# Mutating an antibody against Ap4A hydrolase

The target is diadenosine tetraphosphate (Ap4A) hydrolase from Burkholderiales, possibly just one domain of it.

Target sequence: MHEAPKFRVICAAEAGFPAFYRLVWREHVREFSDLDKEDRMLCMEAVTAVEQGMRELLAPSKINLATLGNVVPHLHWHVIARYDWDSHFPGPVWAGAQRERAQAREAEVAAKLPALETRIIERLRSI

The binder is an antibody Fv, made of heavy-chain (HC) and light-chain (LC) variable domains.

Starting binder: VH: EVKLHQSGAELVNPGASVKISCKAPGYDFDYDFIEWVKQRPGHGLEWIGEILPEFDYTNYNEKFKDKATFTADTSSNTAYMQLSSLTSDDSAVYYCAKDVLKYWGQGTTVTVSS VL: DIELTQSPSSMYASLGERVTITCKASQDISKYLNWFQQKPGKSPKTLIYHASKLMDGVPSRFSGSGSGQDYSLIISSLEFEDMGIYYCLQNRSLEGTFGGGTKLELK

Modelled complex:
């Protein structure tokens, strides 16, 4: 899905969250501050490109950005489209569910992912 | 110095499959990219692809998409590459590597008998 | 695919000589280029990454330079243990591609 020498953008298979992406740095670094300034800027431009694609094509209620990494201590950014109907809104995706899943609405979002991924690739080529 | 340990040499029949292992003892295997490279005499080196075990992510050079399959066993810190439908063109030394080809295994020679 | 052309394909050099090996890419690869050394019967050893960054434990007589499409590996003063085959690799694209190799032999 990507043509970037320093990172990969991966779609996660997270139940309840059809547009859940990770930007994973290729070289092994643990923390964001382990990158030099140029690479920190490149990383954030790539995260921004993913977010912008989501905003343009998915009309999310909100985008969530998070690194975390306690389980996987290798630099990656989560980029997650959130909707006020998703099972956890307004809580974070790893908190407790607030409502039952809206599988039909999730499927509508999932159907848009091929177009989203094309848009993300286009945006990543210019950074 | 060798930081990745690969399985031993293989002599196999045409049309068979072979599975090569790559173990990274003492390293955090699950969250690093593991890459695979082919080397034939007179043909140089070719990048086959990569696996990122924790995120269940594989990425193959198109040339090898129908030839190679990557898997991993995170409990044993071992990556695997399976080569299928072997022909004489598959006779080569195969390497695993990590961290954008900075660290290399010792290589596994595969010989496809005629 | 991005093609890499290494020059020369083979060469002879004397101990103490300055050796230059070049790698030309078919398009701009923005310093996403690595250099490897391979001795007979051994796995490749990475010398240089990102065009000019020396791997730990690699002697300071090795250096790399270049940008755009044109890159060089330099051995400032050749030593006996430097014999072998040298490869460049571009990792600008998904399918990283290797150069054809340069065999370095002593006179």
């Amino acid at each position: 899905m990507h043509e970037a020498p320093k990172f990969r953008v991966i779609c996660a298979a997270e139940a309840g969250f059809p547009a859940f992406y990770r930007l994973v740095w290729r070289e092994h670094v643990r923390e964001f501050s382990d990158l030099d300034k140029e690479d920190r800027m490149l990383c954030m431009e790539a995260v921004t490109a993913v977010e912008q694609g989501m905003r343009e094509l998915l009309a999310p209620s909100k985008i969530n950005l998070a690194t975390l990494g306690n389980v996987v201590p290798h630099l990656h950014w989560h980029v997650i489209a959130r909707y006020d109907w998703d099972s956890h809104f307004p809580g974070p995706v790893w908190a407790g569910a607030q409502r039952e899943r809206a599988q039909a609405r999730e499927a509508e979002v999932a159907a848009k992912l091929p177009a989203l991924e094309t848009r993300i690739i286009e945006r990543l080529r210019s950074i | 110095e060798v930081k990745l340990h690969q399985s031993g040499a293989e002599l196999v029949n045409p049309g068979a499959s072979v599975k090569i292992s790559c173990k990274a003892p003492g390293y955090d295997f699950d969250y690093d990219f593991i890459e695979w490279v082919k080397q034939r005499p007179g043909h140089g080196l070719e990048w086959i692809g990569e696996i990122l075990p924790e995120f269940d992510y594989t990425n193959y050079n198109e040339k090898f998409k129908d030839k190679a399959t990557f898997t991993a066993d995170t409990s044993s810190n071992t990556a695997y590459m399976q080569l299928s439908s072997l022909t004489s063109d598959d006779s080569a030394v195969y390497y695993c590597a990590k961290d954008v080809l900075k660290y290399w295994g010792q290589g596994t020679t595969v010989t496809v008998s005629s | 695919d991005i093609e890499l052309t290494q020059s020369p394909s083979s060469m002879y050099a004397s101990l103490g000589e300055r050796v230059t090996i070049t790698c030309k890419a078919s398009q701009d690869i923005s310093k996403y280029l690595n250099w490897f050394q391979q001795k007979p019967g051994k796995s490749p050893k990475t010398l240089i990454y990102h065009a000019s960054k020396l791997m730990d434990g690699v002697p300071s007589r090795f250096s790399g330079s270049g940008s755009g499409q044109d890159y060089s590996l330099i051995i400032s003063s050749l030593e006996f243990e430097d014999m072998g085959i040298y490869y460049c690799l571009q990792n600008r694209s998904l399918e990283g591609t290797f150069g054809g190799g340069t065999k370095l032999e002593l006179k």

Numbering is sequential along each chain. Binder residues carry HC or LC, and all others belong to the target.

The site combines strand residues, including Arg8, Ile10, Arg22, Val24 and His76, with loop residues near the N-terminus, at Arg26 to His28 and at Val71 to His74. All structures and outcomes here are model predictions, and none comes from an experiment.

Each variant is built on and compared with the reference, the best design so far. Its mutations carry forward only if it becomes the new reference.

## HC Val100Tyr

Problem: Is HC Val100Tyr predicted to strengthen binding?

Solution: No, predicted binding gets weaker. In CDR-H3, valine rests against Arg26 and Glu27. Tyrosine keeps Arg26 and hydrogen-bonds to the Pro5 backbone, but leaves Glu27, while HC Asp32 loses its hydrogen bond to His74. The bulky ring may fit less well than compact valine.

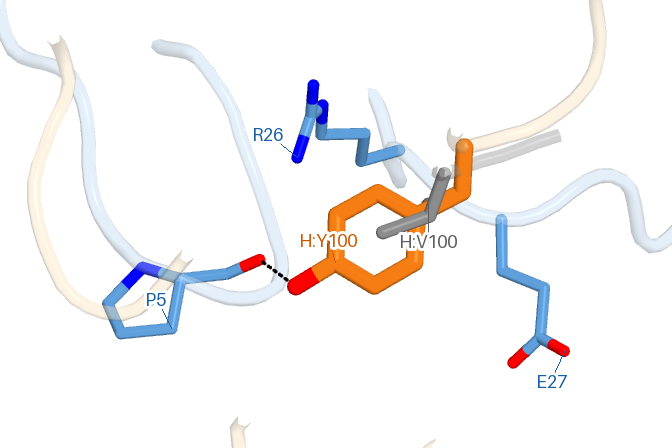
HC Val100Tyr is shown with the old side chain gray, the new one orange, and target Pro5, Arg26 and Glu27 blue. Here and below, any dashes link polar atoms that lie close in one sampled model; a bond that most other predictions lack is treated as absent in the text.

## HC Leu52Thr and HC Val100Glu

Problem: Suppose HC Leu52Thr and HC Val100Glu are swapped in. Is that an upgrade?

Solution: No, a large predicted downgrade. The model cannot place this binder reliably. Threonine shortens the CDR-H2 side chain that lay on Val24, and glutamate may put negative charge beside Glu27. Either could be responsible.

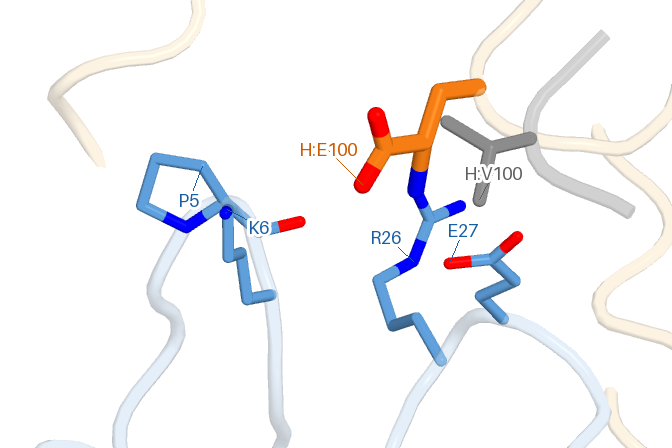
HC Val100Glu is drawn with target Pro5, Lys6, Arg26 and Glu27.

## HC Tyr31Asp and HC Asp32Glu

Problem: What happens to predicted binding with HC Tyr31Asp and HC Asp32Glu?

Solution: It probably improves, and this variant becomes the reference. In CDR-H1, tyrosine touched His28, Val72, Pro73 and His74, whereas aspartate touches only Val72. HC Glu32 still leans on His28 but lacks its predecessor's hydrogen bonds to His28 and His74. These thinner contacts do not explain the gain.

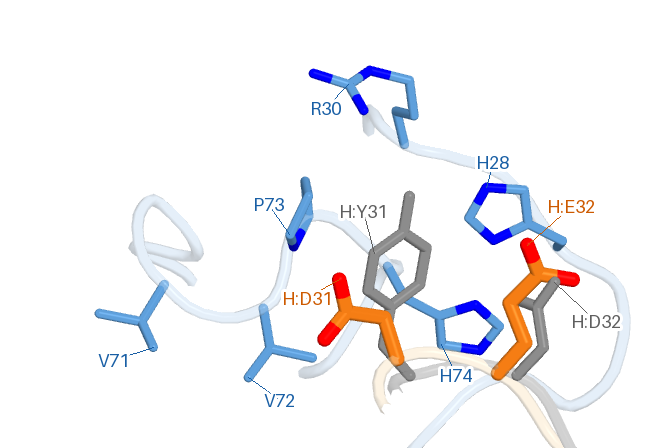
HC Tyr31Asp and HC Asp32Glu appear with target His28, Val72, Pro73 and His74.

## HC Glu54Tyr and LC Tyr32Ile

Problem: Rank HC Glu54Tyr plus LC Tyr32Ile against the reference: which is expected to bind more strongly?

Solution: Neither; they look equivalent. The new CDR-H2 tyrosine adds Val71 to the existing Val72 contact. In CDR-L1, isoleucine keeps Pro5 but loses Lys6, and LC His50 gains a hydrogen bond to Glu27. Gains and losses may cancel.

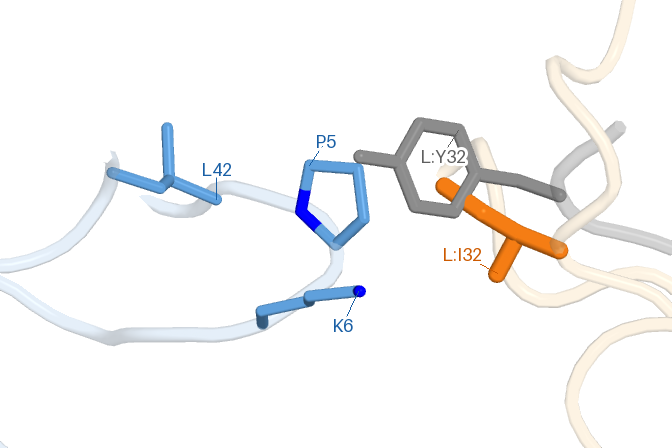
LC Tyr32Ile is shown with target Pro5, Lys6 and Leu42.

## HC Phe55Val and HC Asp99Thr

Problem: Is the variant with HC Phe55Val and HC Asp99Thr predicted to bind worse?

Solution: Yes, far worse, with no dependable docking arrangement. In CDR-H2, phenylalanine covered Arg22, Val24, Val72 and His76, a patch probably too wide for valine. In CDR-H3, aspartate hydrogen-bonded to the His28 backbone, which neutral threonine may fail to do. The two effects cannot be separated.

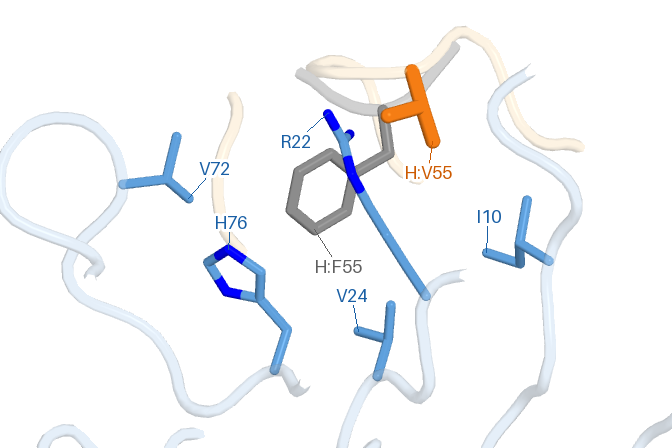
HC Phe55Val is drawn with target Ile10, Arg22, Val24, Val72 and His76.

## HC Glu32Arg and HC Asn59Asp

Problem: Do HC Glu32Arg and HC Asn59Asp strengthen modelled binding?

Solution: No, it stays about the same. Arginine keeps the contact with His28 and adds a hydrogen bond to it. In CDR-H2, asparagine only grazed Arg8, and aspartate sits near the similarly charged Glu3. Repulsion there may offset the new bond.

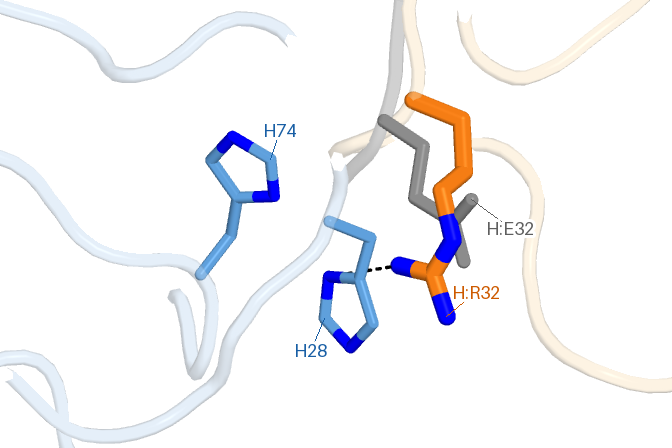
HC Glu32Arg appears with target His28 and His74.

## HC Phe55Leu and LC Leu94Tyr

Problem: Would HC Phe55Leu with LC Leu94Tyr be an upgrade?

Solution: No, a predicted downgrade. At HC 55, leucine retains Val24 and Val72 but gives up Arg22 and His76. In CDR-L3, tyrosine touches Glu3 as leucine did. Reduced coverage at HC 55 is the likelier cause, though it is not isolated.

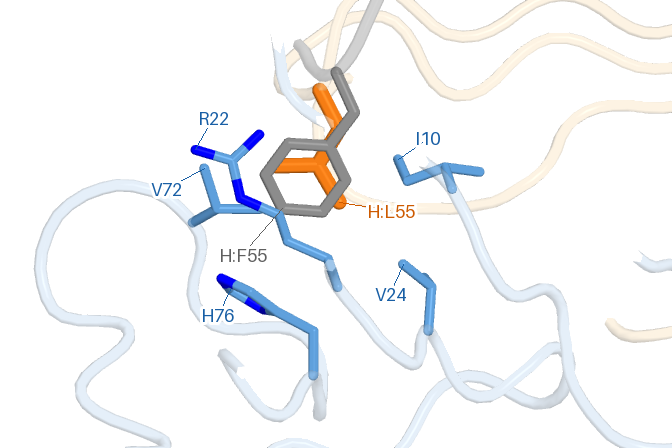
HC Phe55Leu is shown with target Ile10, Arg22, Val24, Val72 and His76.

## HC Asp31Gly and LC Leu94Asp

Problem: What happens to predicted binding when the binder carries HC Asp31Gly and LC Leu94Asp?

Solution: It probably stays level. Glycine gives up the Val72 contact but hydrogen-bonds to His74 through its backbone. LC Asp94 trades contact with Glu3 for a salt bridge to Arg8. Such a bridge may add little, since charged groups must shed water to pair.

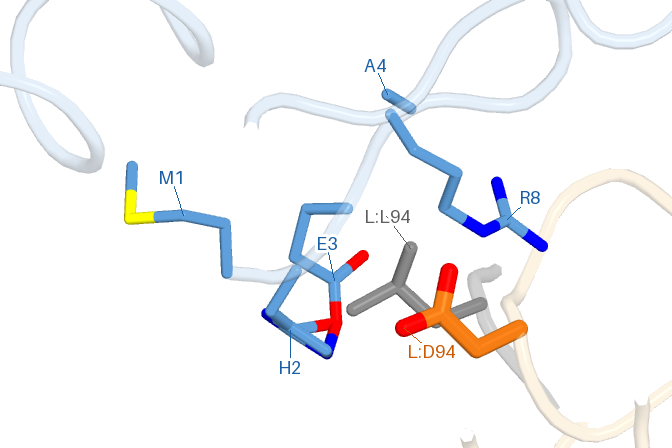
LC Leu94Asp is drawn with target His2, Glu3 and Arg8.

## HC Leu52Phe

Problem: Rank HC Leu52Phe against the reference: which is predicted to bind more strongly?

Solution: The variant appears stronger and becomes the reference. Leucine had only been brushing Ile10 and Val24. Phenylalanine settles against Val24, Val72 and His74, suggesting that its broad, nonpolar ring fills spare room between strand and loop. HC Asp31 also gains contact with Pro73 and a backbone hydrogen bond to His74.

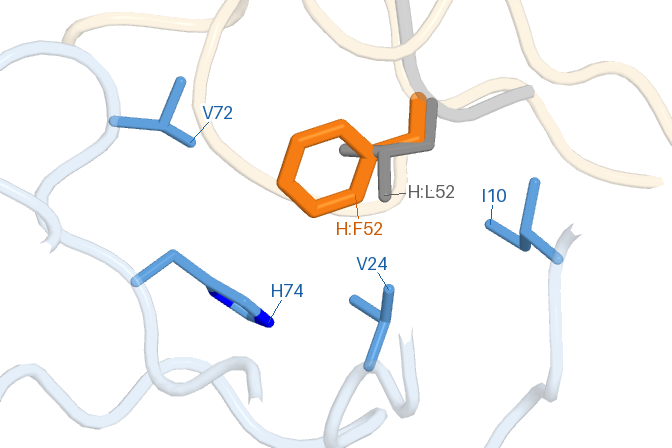
HC Leu52Phe appears with target Ile10, Val24, Val72 and His74.

## HC Asp31Thr and LC Tyr32Arg

Problem: Is the variant with HC Asp31Thr and LC Tyr32Arg expected to bind worse?

Solution: Yes, worse. Threonine keeps Val72 and Pro73, but the backbone hydrogen bond to His74 goes. Arginine replaces tyrosine's packing on Pro5 and Lys6 with a positive charge close to Lys6. Repulsion is a plausible cause, although both mutations may contribute.

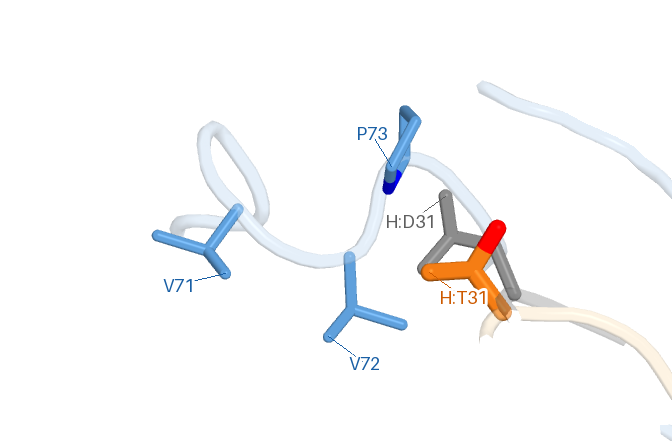
HC Asp31Thr is shown with target Val71, Val72 and Pro73.

## HC Phe52Tyr and HC Lys102Phe

Problem: Are HC Phe52Tyr and HC Lys102Phe predicted to strengthen binding?

Solution: No, predicted binding gets much weaker. Tyrosine holds Val24 and His74 but loses Val72, and HC Asp31 leaves Val72 and Pro73. In CDR-H3, phenylalanine removes lysine's salt bridge to Glu27 and finds no lasting contact. Both the added hydroxyl and the lost charge may be costly.

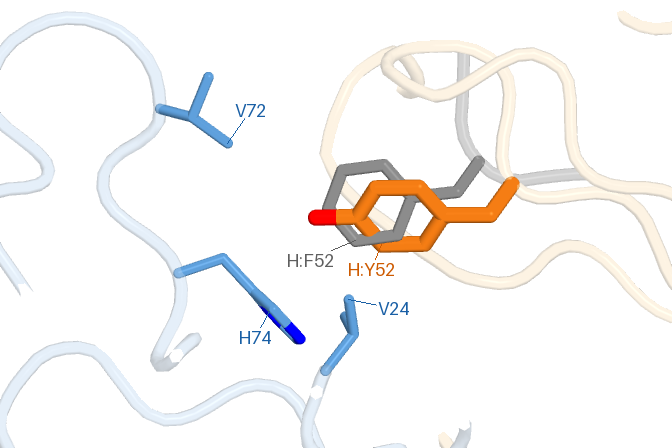
HC Phe52Tyr is drawn with target Val24, Val72 and His74.

## HC Asp31Gly and HC Asp99Ile

Problem: Suppose the binder takes HC Asp31Gly and HC Asp99Ile. Is that an upgrade?

Solution: No, a steep predicted downgrade. Glycine keeps the backbone bond to His74 but loses Val72 and Pro73. Isoleucine's side chain cannot hydrogen-bond to the His28 backbone and only skims Glu27. Since HC Asp31Gly was tolerated in another pairing, suspicion falls mainly on HC 99.

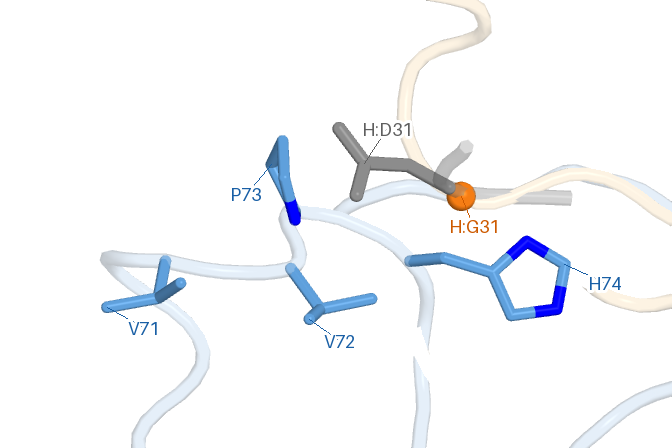
HC Asp31Gly appears with target Val71, Val72, Pro73 and His74.

## HC Phe55His and HC Lys102Arg

Problem: How does predicted binding respond to HC Phe55His and HC Lys102Arg?

Solution: It probably deteriorates. Histidine hydrogen-bonds to Arg22 and keeps Val24 and His76, but loses Val72. Arginine preserves the Glu27 salt bridge and adds packing there. The smaller, more polar ring at HC 55 therefore seems the likelier liability.

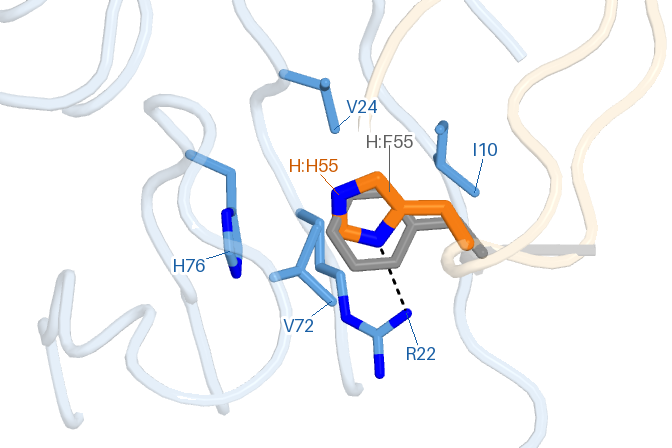
HC Phe55His is shown with target Ile10, Arg22, Val24, Val72 and His76.

## HC Phe55Met and LC Leu94Met

Problem: Which is predicted to bind more strongly, the reference or the variant with HC Phe55Met and LC Leu94Met?

Solution: Neither; they look equivalent. HC Met55 also loses Val72, yet still spans Arg22, Val24 and His76, while LC Met94 keeps the Glu3 contact. Methionine is longer than leucine and less polar than histidine, so reach and nonpolar character together may be what HC 55 needs.

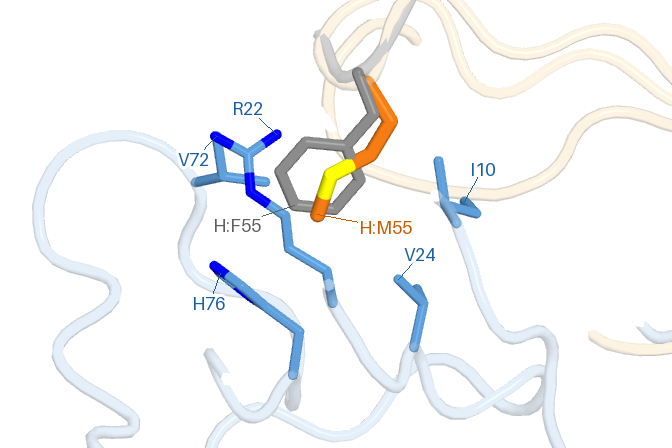
HC Phe55Met is drawn with target Ile10, Arg22, Val24, Val72 and His76.

## LC Tyr32Phe

Problem: Is the LC Tyr32Phe variant expected to bind worse?

Solution: No, about equally. Phenylalanine lies against Pro5 and Lys6 just as tyrosine does. This single mutation removes only the hydroxyl, which appears to contribute little.

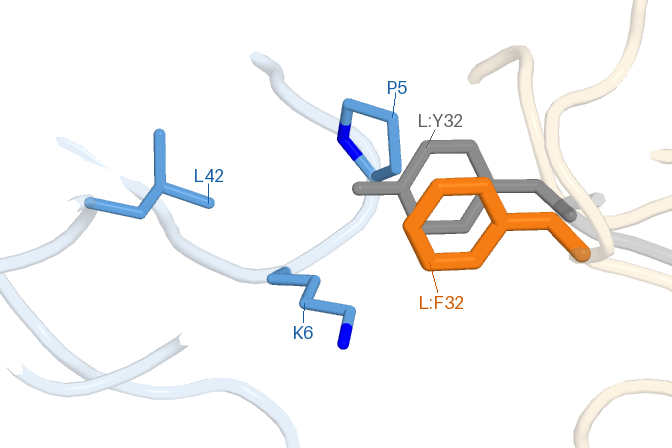
LC Tyr32Phe appears with target Pro5, Lys6 and Leu42.

## HC Asp99Lys and HC Lys102Asn

Problem: Do HC Asp99Lys and HC Lys102Asn strengthen modelled binding?

Solution: No, it gets far weaker. Neither new side chain stays in touch with the target, so the His28 backbone bond and the Glu27 salt bridge both vanish. Moving the positive charge along CDR-H3 does not preserve the bridge, suggesting that placement matters.

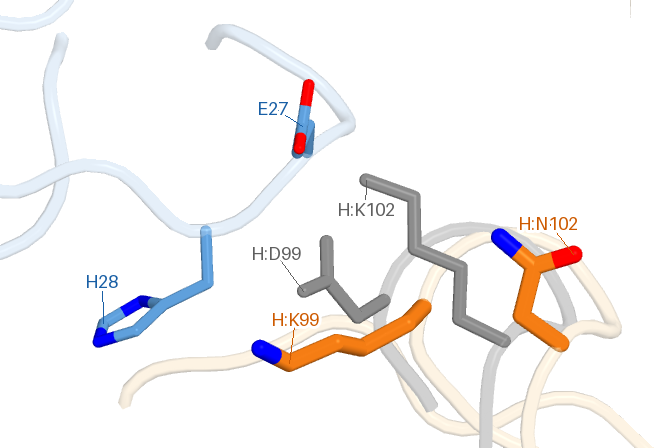
HC Asp99Lys and HC Lys102Asn are shown with target Glu27 and His28.

## LC Lys31Gly and LC Gly96Trp

Problem: Would swapping in LC Lys31Gly and LC Gly96Trp be an upgrade?

Solution: Yes, a predicted upgrade, and the new reference. Neither residue at LC 31 in CDR-L1 makes a lasting target contact. In CDR-L3, tryptophan lies against Arg26, which glycine did not reach; aromatic rings often pair well with arginine.

Elsewhere, HC Phe33 gains contact with His74, HC Tyr57 hydrogen-bonds to Arg8, and LC Leu94 touches Arg8, though HC Asp31 loses its bond to His74. Tryptophan is the likelier source of the gain, but neither mutation is tested alone.

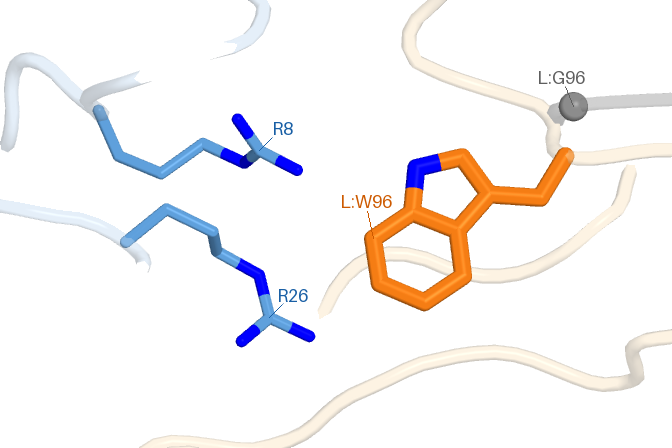
LC Gly96Trp is drawn with target Arg8 and Arg26.

## The best design

The best design carries HC Tyr31Asp, HC Asp32Glu, HC Leu52Phe, LC Lys31Gly and LC Gly96Trp. It is predicted to bind far better than the starting binder, with a confidently modelled interface.

Final binder: VH: EVKLHQSGAELVNPGASVKISCKAPGYDFDDEFIEWVKQRPGHGLEWIGEIFPEFDYTNYNEKFKDKATFTADTSSNTAYMQLSSLTSDDSAVYYCAKDVLKYWGQGTTVTVSS VL: DIELTQSPSSMYASLGERVTITCKASQDISGYLNWFQQKPGKSPKTLIYHASKLMDGVPSRFSGSGSGQDYSLIISSLEFEDMGIYYCLQNRSLEWTFGGGTKLELK

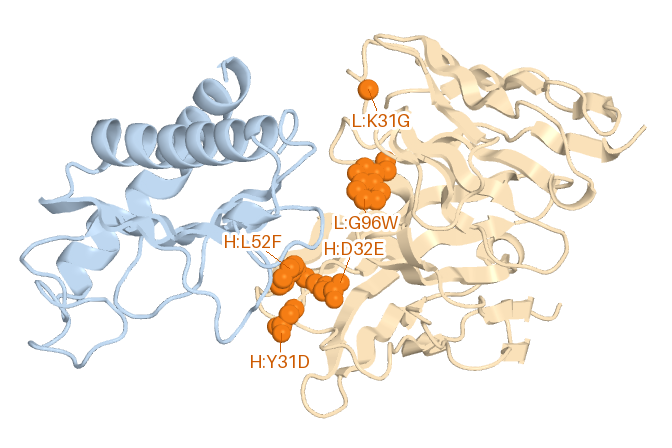
The final complex shows the target in pale blue, the binder in pale orange, and side chains that differ from the start as orange spheres.

## What this target wants from a binder

The predictions favor broad nonpolar coverage around Val24 and Val72: phenylalanine at HC 52, and phenylalanine or methionine at HC 55. Variants with shorter or more polar residues at these positions fare worse, though always alongside a second mutation.

Around Arg8 and Arg26, the favored design combines acids with aromatic rings. HC Glu50 forms salt bridges to both arginines and HC Glu35 to Arg26, while HC Phe33, HC Tyr57 and LC Trp96 supply rings. The HC residues here are never mutated, so their importance is inferred from contacts.

In CDR-H3, the predictions favor aspartate at HC 99 for the His28 backbone, compact valine at HC 100, and lysine at HC 102 for Glu27. Tyrosine or phenylalanine suits LC 32, while HC 31, HC 32 and LC 94 appear more tolerant.

The predictions argue against bulk or negative charge at HC 100, positive charge beside Lys6, and giving up the polar contacts of HC Asp99 and HC Lys102.